An arginine on a short loop between two strands marked one edge of the binding site on the target, a PaaI family thioesterase. The strands beside it presented hydrophobic side chains among several lysines and a glutamate. The starting binder was a helical minibinder of 63 residues. All structures and binding effects described here came from computation, not from measurement.

Target sequence: MRKISNPFEGKQGYNCFGCCKDNPIGAHMDFYEDGDDIVSFWKPDGNYQGWVNVLHGGIQATLMDEIAGWVVFRKLQLMGVTSKLEVKYKQPVLTTELQLTLRGRILKQVRNLVTIGVTLENSHGEICTEAMALYYLFDEKKSKENGFVGCHLEGDEILL

Starting binder: QNFTDEELEEDFEEILEELAAAINNGNSEEAEELFMDFLEEIDDYITDEQFDKLVQAFLRFLQ

Folding the sequences together gives this model.
Amino acid sequence: MRKISNPFEGKQGYNCFGCCKDNPIGAHMDFYEDGDDIVSFWKPDGNYQGWVNVLHGGIQATLMDEIAGWVVFRKLQLMGVTSKLEVKYKQPVLTTELQLTLRGRILKQVRNLVTIGVTLENSHGEICTEAMALYYLFDEKKSKENGFVGCHLEGDEILL
Amino acid sequence: QNFTDEELEEDFEEILEELAAAINNGNSEEAEELFMDFLEEIDDYITDEQFDKLVQAFLRFLQ
């Protein structure tokens, strides 16, 4: 799998909780392309707990919403908005996990409406949480007006 | 060959019972899949404006 470059880095006002490295309370997610999937590896800690030693469900939802957006950026080269995010919590996620794996892919698209499936796995490969995002796409003009300049794999920009 | 707005309302009303059943069973994924299948089925026969109206109606239905 190959790492995806962050097209928002250095933009004025950019401070996304999910992906901005300069956000001091952010999740600082990185993203990789693996065929049809977008993948992120994330290490939790006690700052993100809900119940003692349990990763807050809202933090899980935030991570899953973020990767759904990156599926759109990378696979569709557009921006959009999450119209609905449905999250199913199948088993607890511990804040002591060595690494979580988030994985997202397009399930279906009709015109500018897209469904995206997301899974969250613990370090033992168990799917702990699932989500489905209903995403409404901007067109190319509106995406550019919102600051989107394209989403490329690391190294492909050098070939431009 | 585009549908009229009345024809679309009738077609959408026909699937509303299946959508409501899926939601009442706690299966929003099934409802979204049914709606996406419906849109795909009629895609060749609807305008962009009709498409947007159906999407907004579905989103309001989910609330």

Binder helices 2 and 3 lay against the site, which comprised target residues numbered between 83 and 136, including the loop's Arg111. Each variant was made from the incumbent, the best design up to that point.

The first variant carried lysine in place of Ile46, leucine in place of Asp48, valine in place of Phe58 and threonine in place of Leu59, and predicted binding worsened sharply. Ile46, in a binder loop, and Asp48, on helix 3, had held target Arg111 through packing, a backbone hydrogen bond and a salt bridge. Further along, Phe58 had grazed target Leu134 and Leu59 had rested on Ser83. Leucine could not keep the salt bridge, but no reliable pose emerged and no single mutation could be blamed.

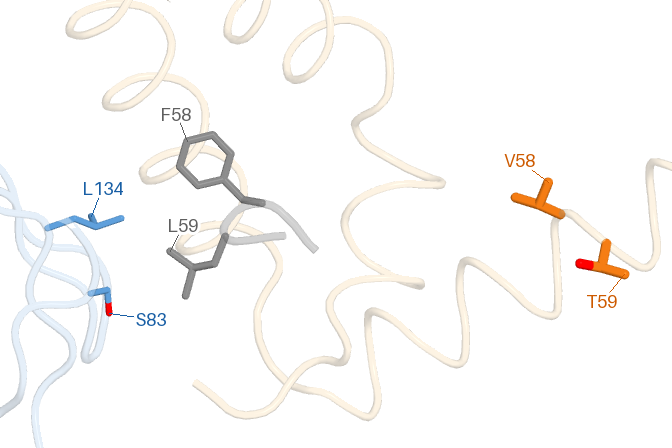
Thr59 and Val58 overlaid on the earlier pose near target Ser83 and Leu134, with old side chains gray, new ones orange and target residues blue. The close-ups each come from a single predicted structure, whose polar contacts are dashed; a bond that most other predictions lack is treated as absent in the text.

With leucine in place of Met36 and aspartate in place of Glu40, the design became a weaker binder in the prediction. From helix 2, Met36 had spread across target Lys108, Gln109, Val110, Leu113 and Thr115, while Glu40 had formed a salt bridge with Lys108. The new contacts were uncertain, but both replacements were shorter and may have lacked the necessary reach.

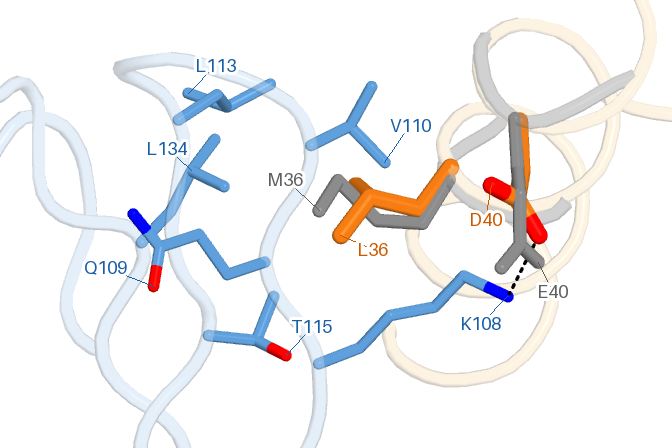
Leu36 and Asp40 near target Lys108, Val110, Leu113 and Thr115.

Computed affinity with tyrosine in place of Glu32, tryptophan in place of Met36, isoleucine in place of Leu39 and asparagine in place of Phe51 was reduced. Glu32 had lain against target Met132, and the other three had all touched Val110. Reshaping this hydrophobic cluster may have spoiled its fit, although the variant could not be placed with confidence.

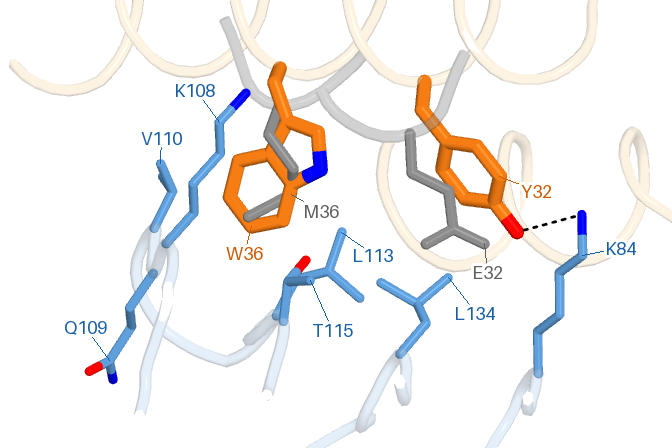
Trp36 and Tyr32 near target Lys84, Val110, Leu113 and Leu134.

For phenylalanine in place of Leu39 alone, the predicted verdict was much poorer binding. The leucine, on helix 2, had packed against target Val110. No dependable pose resulted, but the loss suggested that a hydrophobic side chain also needed a suitable size and shape here.

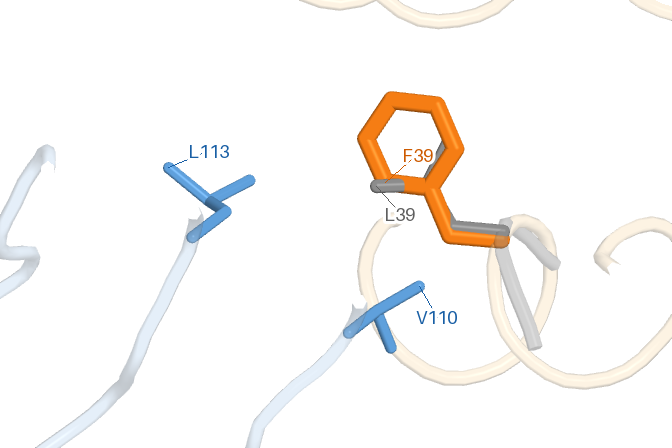
Phenylalanine in place of Leu39, beside target Val110 and Leu113.

Once lysine was introduced in place of Leu39, the modelled binder became far weaker. Its position on the target was unresolved. A positive charge was probably a poor partner for target Val110, particularly with Lys108 and Arg111 in the same segment.

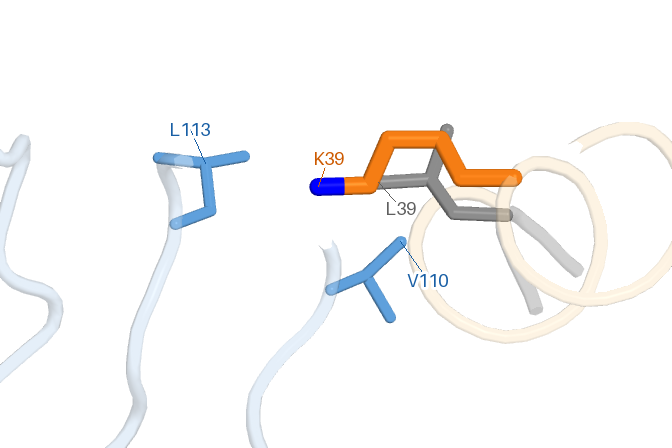
Lysine in place of Leu39, beside target Val110 and Leu113.

Expected affinity with lysine in place of Asp43 and methionine in place of Phe51 fell. Both original residues had touched target Val110 and Arg111, and Asp43 had paired with the arginine's charge. Charge reversal or loss of the aromatic ring could have been responsible, and there was no trustworthy pose to examine.

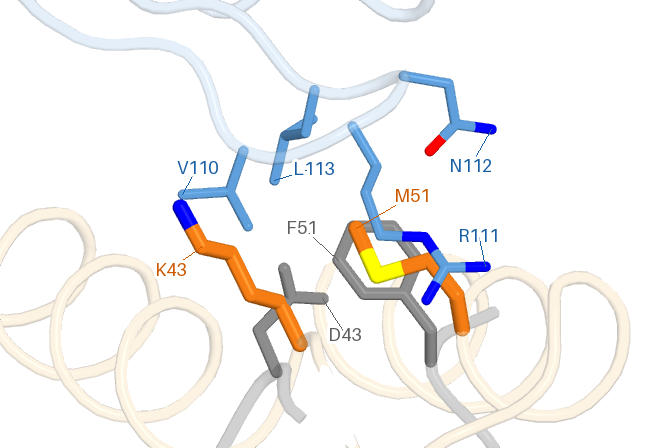
Met51 and Lys43 around target Val110, Arg111, Asn112 and Leu113.

With histidine in place of Leu39, predicted binding worsened greatly, again without a settled pose. An aromatic ring, a charged chain and a polar ring had now each fared badly as single replacements, suggesting that target Val110 preferred a compact aliphatic neighbor.

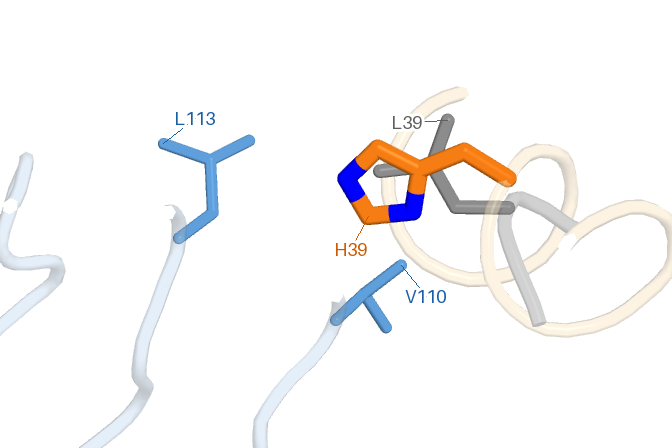
Histidine in place of Leu39, beside target Val110 and Leu113.

Methionine in place of Glu32 made the design a tighter binder in the model. The glutamate, on helix 2, had touched target Met132 but sat near the like charge of Glu86. Methionine kept the Met132 contact and added Lys84 and Leu134, probably exchanging repulsion for hydrophobic packing. Elsewhere, binder Glu33 reached Met132 and Met36 reached Val114, while Asp52 lost its hydrogen bond to Tyr136. This variant became the incumbent.

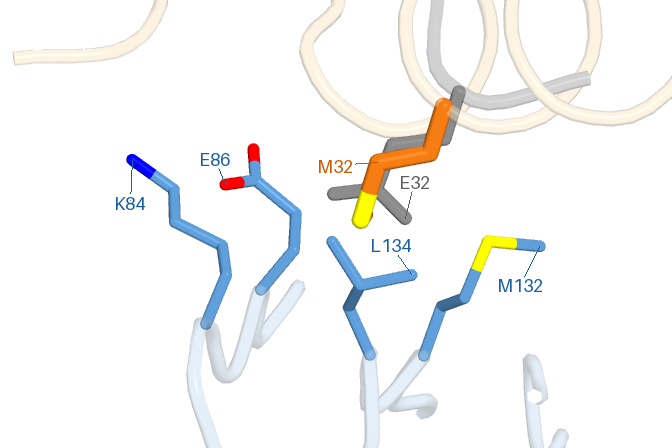
Methionine in place of Glu32, among target Lys84, Glu86, Met132 and Leu134.

Predicted affinity with glycine in place of Ser28 and aspartate in place of Glu29 improved. In the incumbent, Ser28 had only brushed target Lys84 and Glu86, and glycine brushed Glu86 alone. Aspartate preserved the salt bridge to Lys88 and the contact with Met132, and binder Leu59 settled back against Ser83. These small shifts did not clearly explain the gain. Both mutations were carried forward.

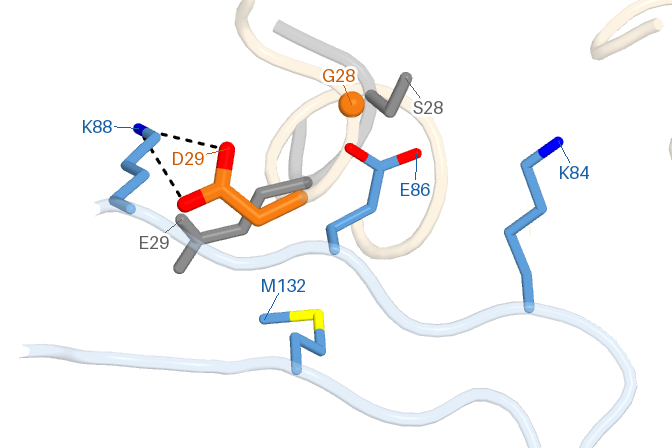
Asp29 and Gly28 near target Lys84, Glu86, Lys88 and Met132.

With asparagine in place of Ala20, computed binding held about steady. Neither residue made a lasting target contact from this position on helix 1, and the mutation was not kept.

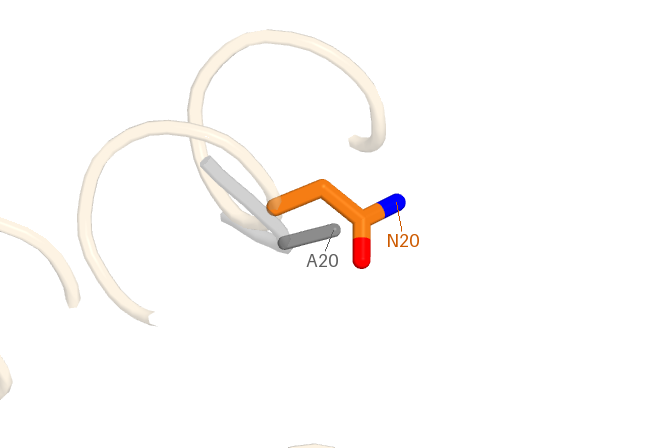
Asparagine in place of Ala20, with no target residue close enough to draw.

Once methionine stood in place of Glu33 and asparagine in place of Met36, the binder was predicted to be far weaker. Position 33 still touched target Met132. Asn36 retained Lys108 and hydrogen-bonded to Thr115, but gave up Gln109, Val110, Leu113 and Val114. The polar bond apparently did not repay the lost packing.

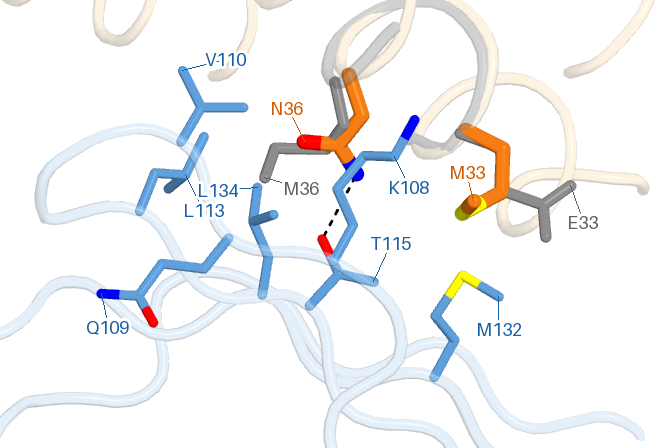
Asn36 and Met33 near target Lys108, Val110, Leu113, Thr115 and Met132.

Modelled affinity with phenylalanine in place of Met36, serine in place of Asp48, leucine in place of Phe51 and histidine in place of Phe58 dropped steeply. The mutations removed the broadly packed methionine, a charge partner of target Arg111, and the phenyl rings against Val110 and Leu134. No credible pose was obtained, and their effects could not be separated.

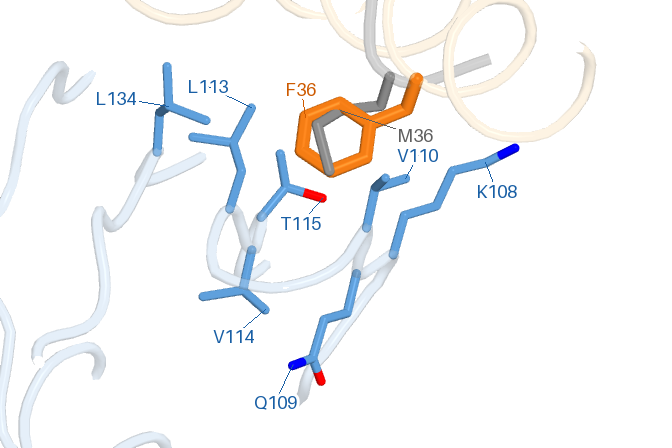
Phenylalanine in place of Met36, near target Lys108, Val110, Leu113 and Thr115.

For tyrosine in place of Ala22, alanine in place of Lys53, tyrosine in place of Phe58 and serine in place of Leu62, the computed verdict was improved binding. Positions 22 and 53 had no stable target contact before or after. Tyr58 kept target Leu134 and added Lys84, while Ser62 replaced packing against that lysine with hydrogen bonds, including a backbone bond. Binder Met32 also gained Thr115, Phe51 gained Leu113, and Leu59 gained Lys84. Fuller engagement of Lys84 was a plausible cause, though no mutation was tested alone. All four entered the incumbent.

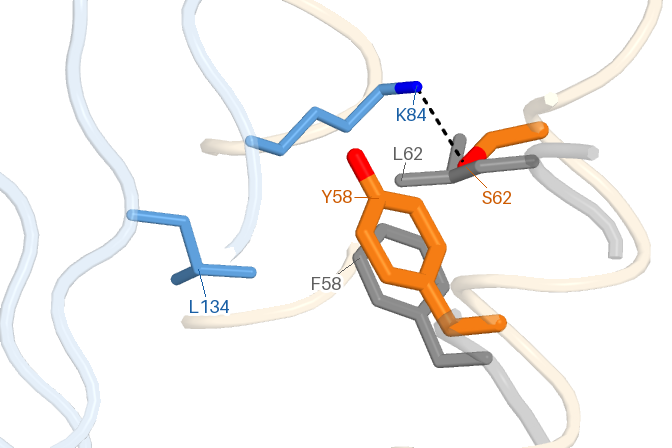
Tyr58 and Ser62 beside target Lys84 and Leu134.

With glutamate in place of Asn27, valine in place of Glu40, tryptophan in place of Phe51 and valine in place of Tyr58, the design became a much weaker predicted binder. Position 27 lost its hydrogen bond to target Lys88, position 40 its salt bridge to Lys108, and position 58 its hold on Lys84 and Leu134. Backbone hydrogen bonds from Thr47 to Arg111 and Ser62 to Lys84 also disappeared. New contacts, including Val40 against Val110 and a hydrogen bond from Trp51 to Asn112, evidently did not compensate.

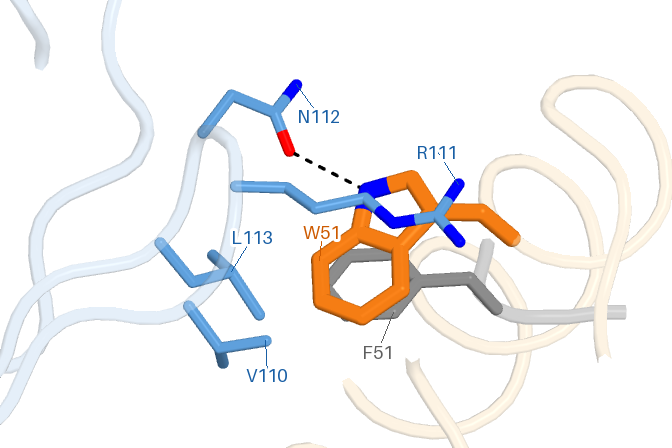
Tryptophan in place of Phe51, beside target Val110, Arg111, Asn112 and Leu113.

Expected affinity with proline in place of Gly26 was greatly reduced. This loop glycine had scarcely touched target Lys88, yet its replacement cost Asn27 its hydrogen bond to Lys88, Asp29 its contact with Met132, and Leu59 its contact with Lys84. Proline's restricted backbone probably distorted the turn into helix 2.

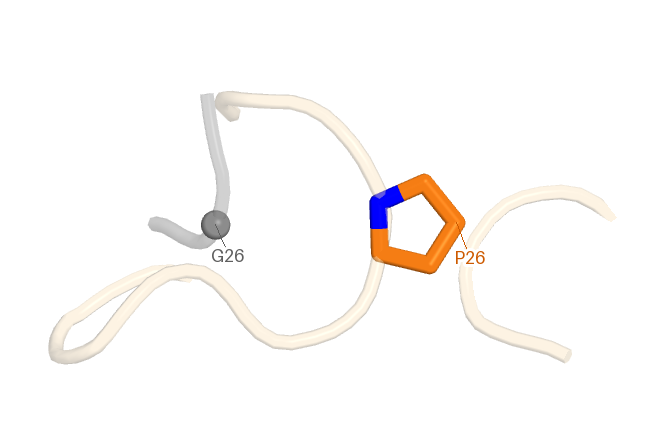
Proline in place of Gly26, with the old binder laid onto the new pose and no target residue close enough to draw.

With methionine in place of Glu33 alone, predicted binding was essentially steady. Methionine kept target Met132 and added Leu107, Lys108 and Thr115, but the wider contact brought no clear benefit and was not retained. Although the incumbent had since changed, this pointed to Asn36 as the likely cause of the earlier paired loss.

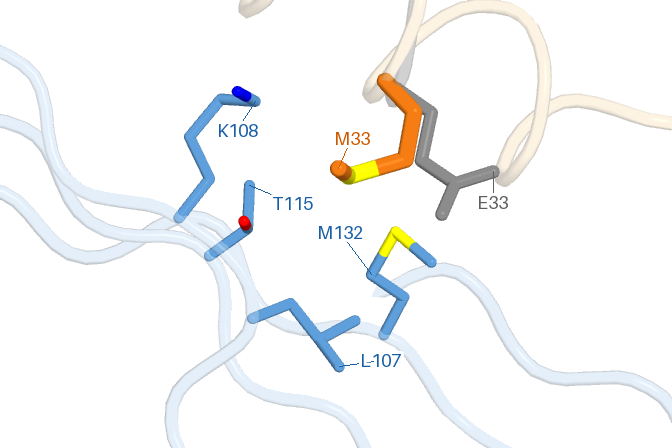
Methionine in place of Glu33, near target Leu107, Lys108, Thr115 and Met132.

The best design overall carried Tyr22, Gly28, Asp29, Met32, Ala53, Tyr58 and Ser62. It had a confidently modelled interface and was predicted to bind far better than the start.

Final binder: QNFTDEELEEDFEEILEELAAYINNGNGDEAMELFMDFLEEIDDYITDEQFDALVQAYLRFSQ

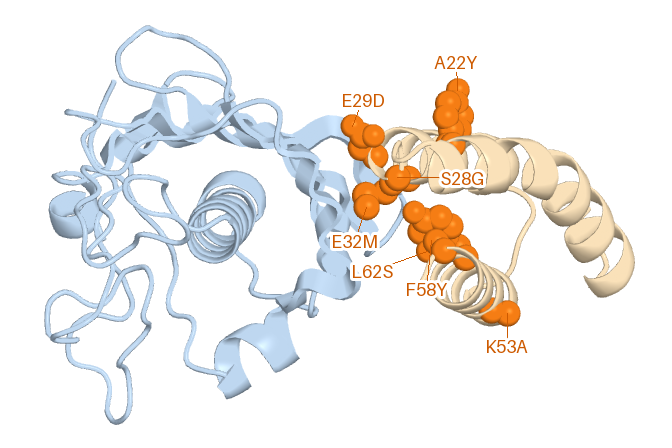
The final complex, with the target pale blue, the binder pale orange and side chains that differ from the start as orange spheres.

The predictions favored a hydrophobic center on the binder: flexible methionines at 32 and 36 across the target's strands, leucine at 39 against Val110, and phenylalanine at 51 beside Val110 and Leu113. Around it, the preferred design matched the target's positive charges, with Asp29 at Lys88, Asp37 and Glu40 at Lys108, and Asp43 and Asp48 at Arg111, while Tyr58 and Ser62 offered Lys84 an aromatic ring and hydrogen bonds. Among these positions, only 32 and 39 were tested singly. The predictions argued against an acid at 32 near target Glu86, rings or positive charge at 39, a short polar residue at 36, proline at 26, and combinations that removed the acidic partners of Lys108 or Arg111.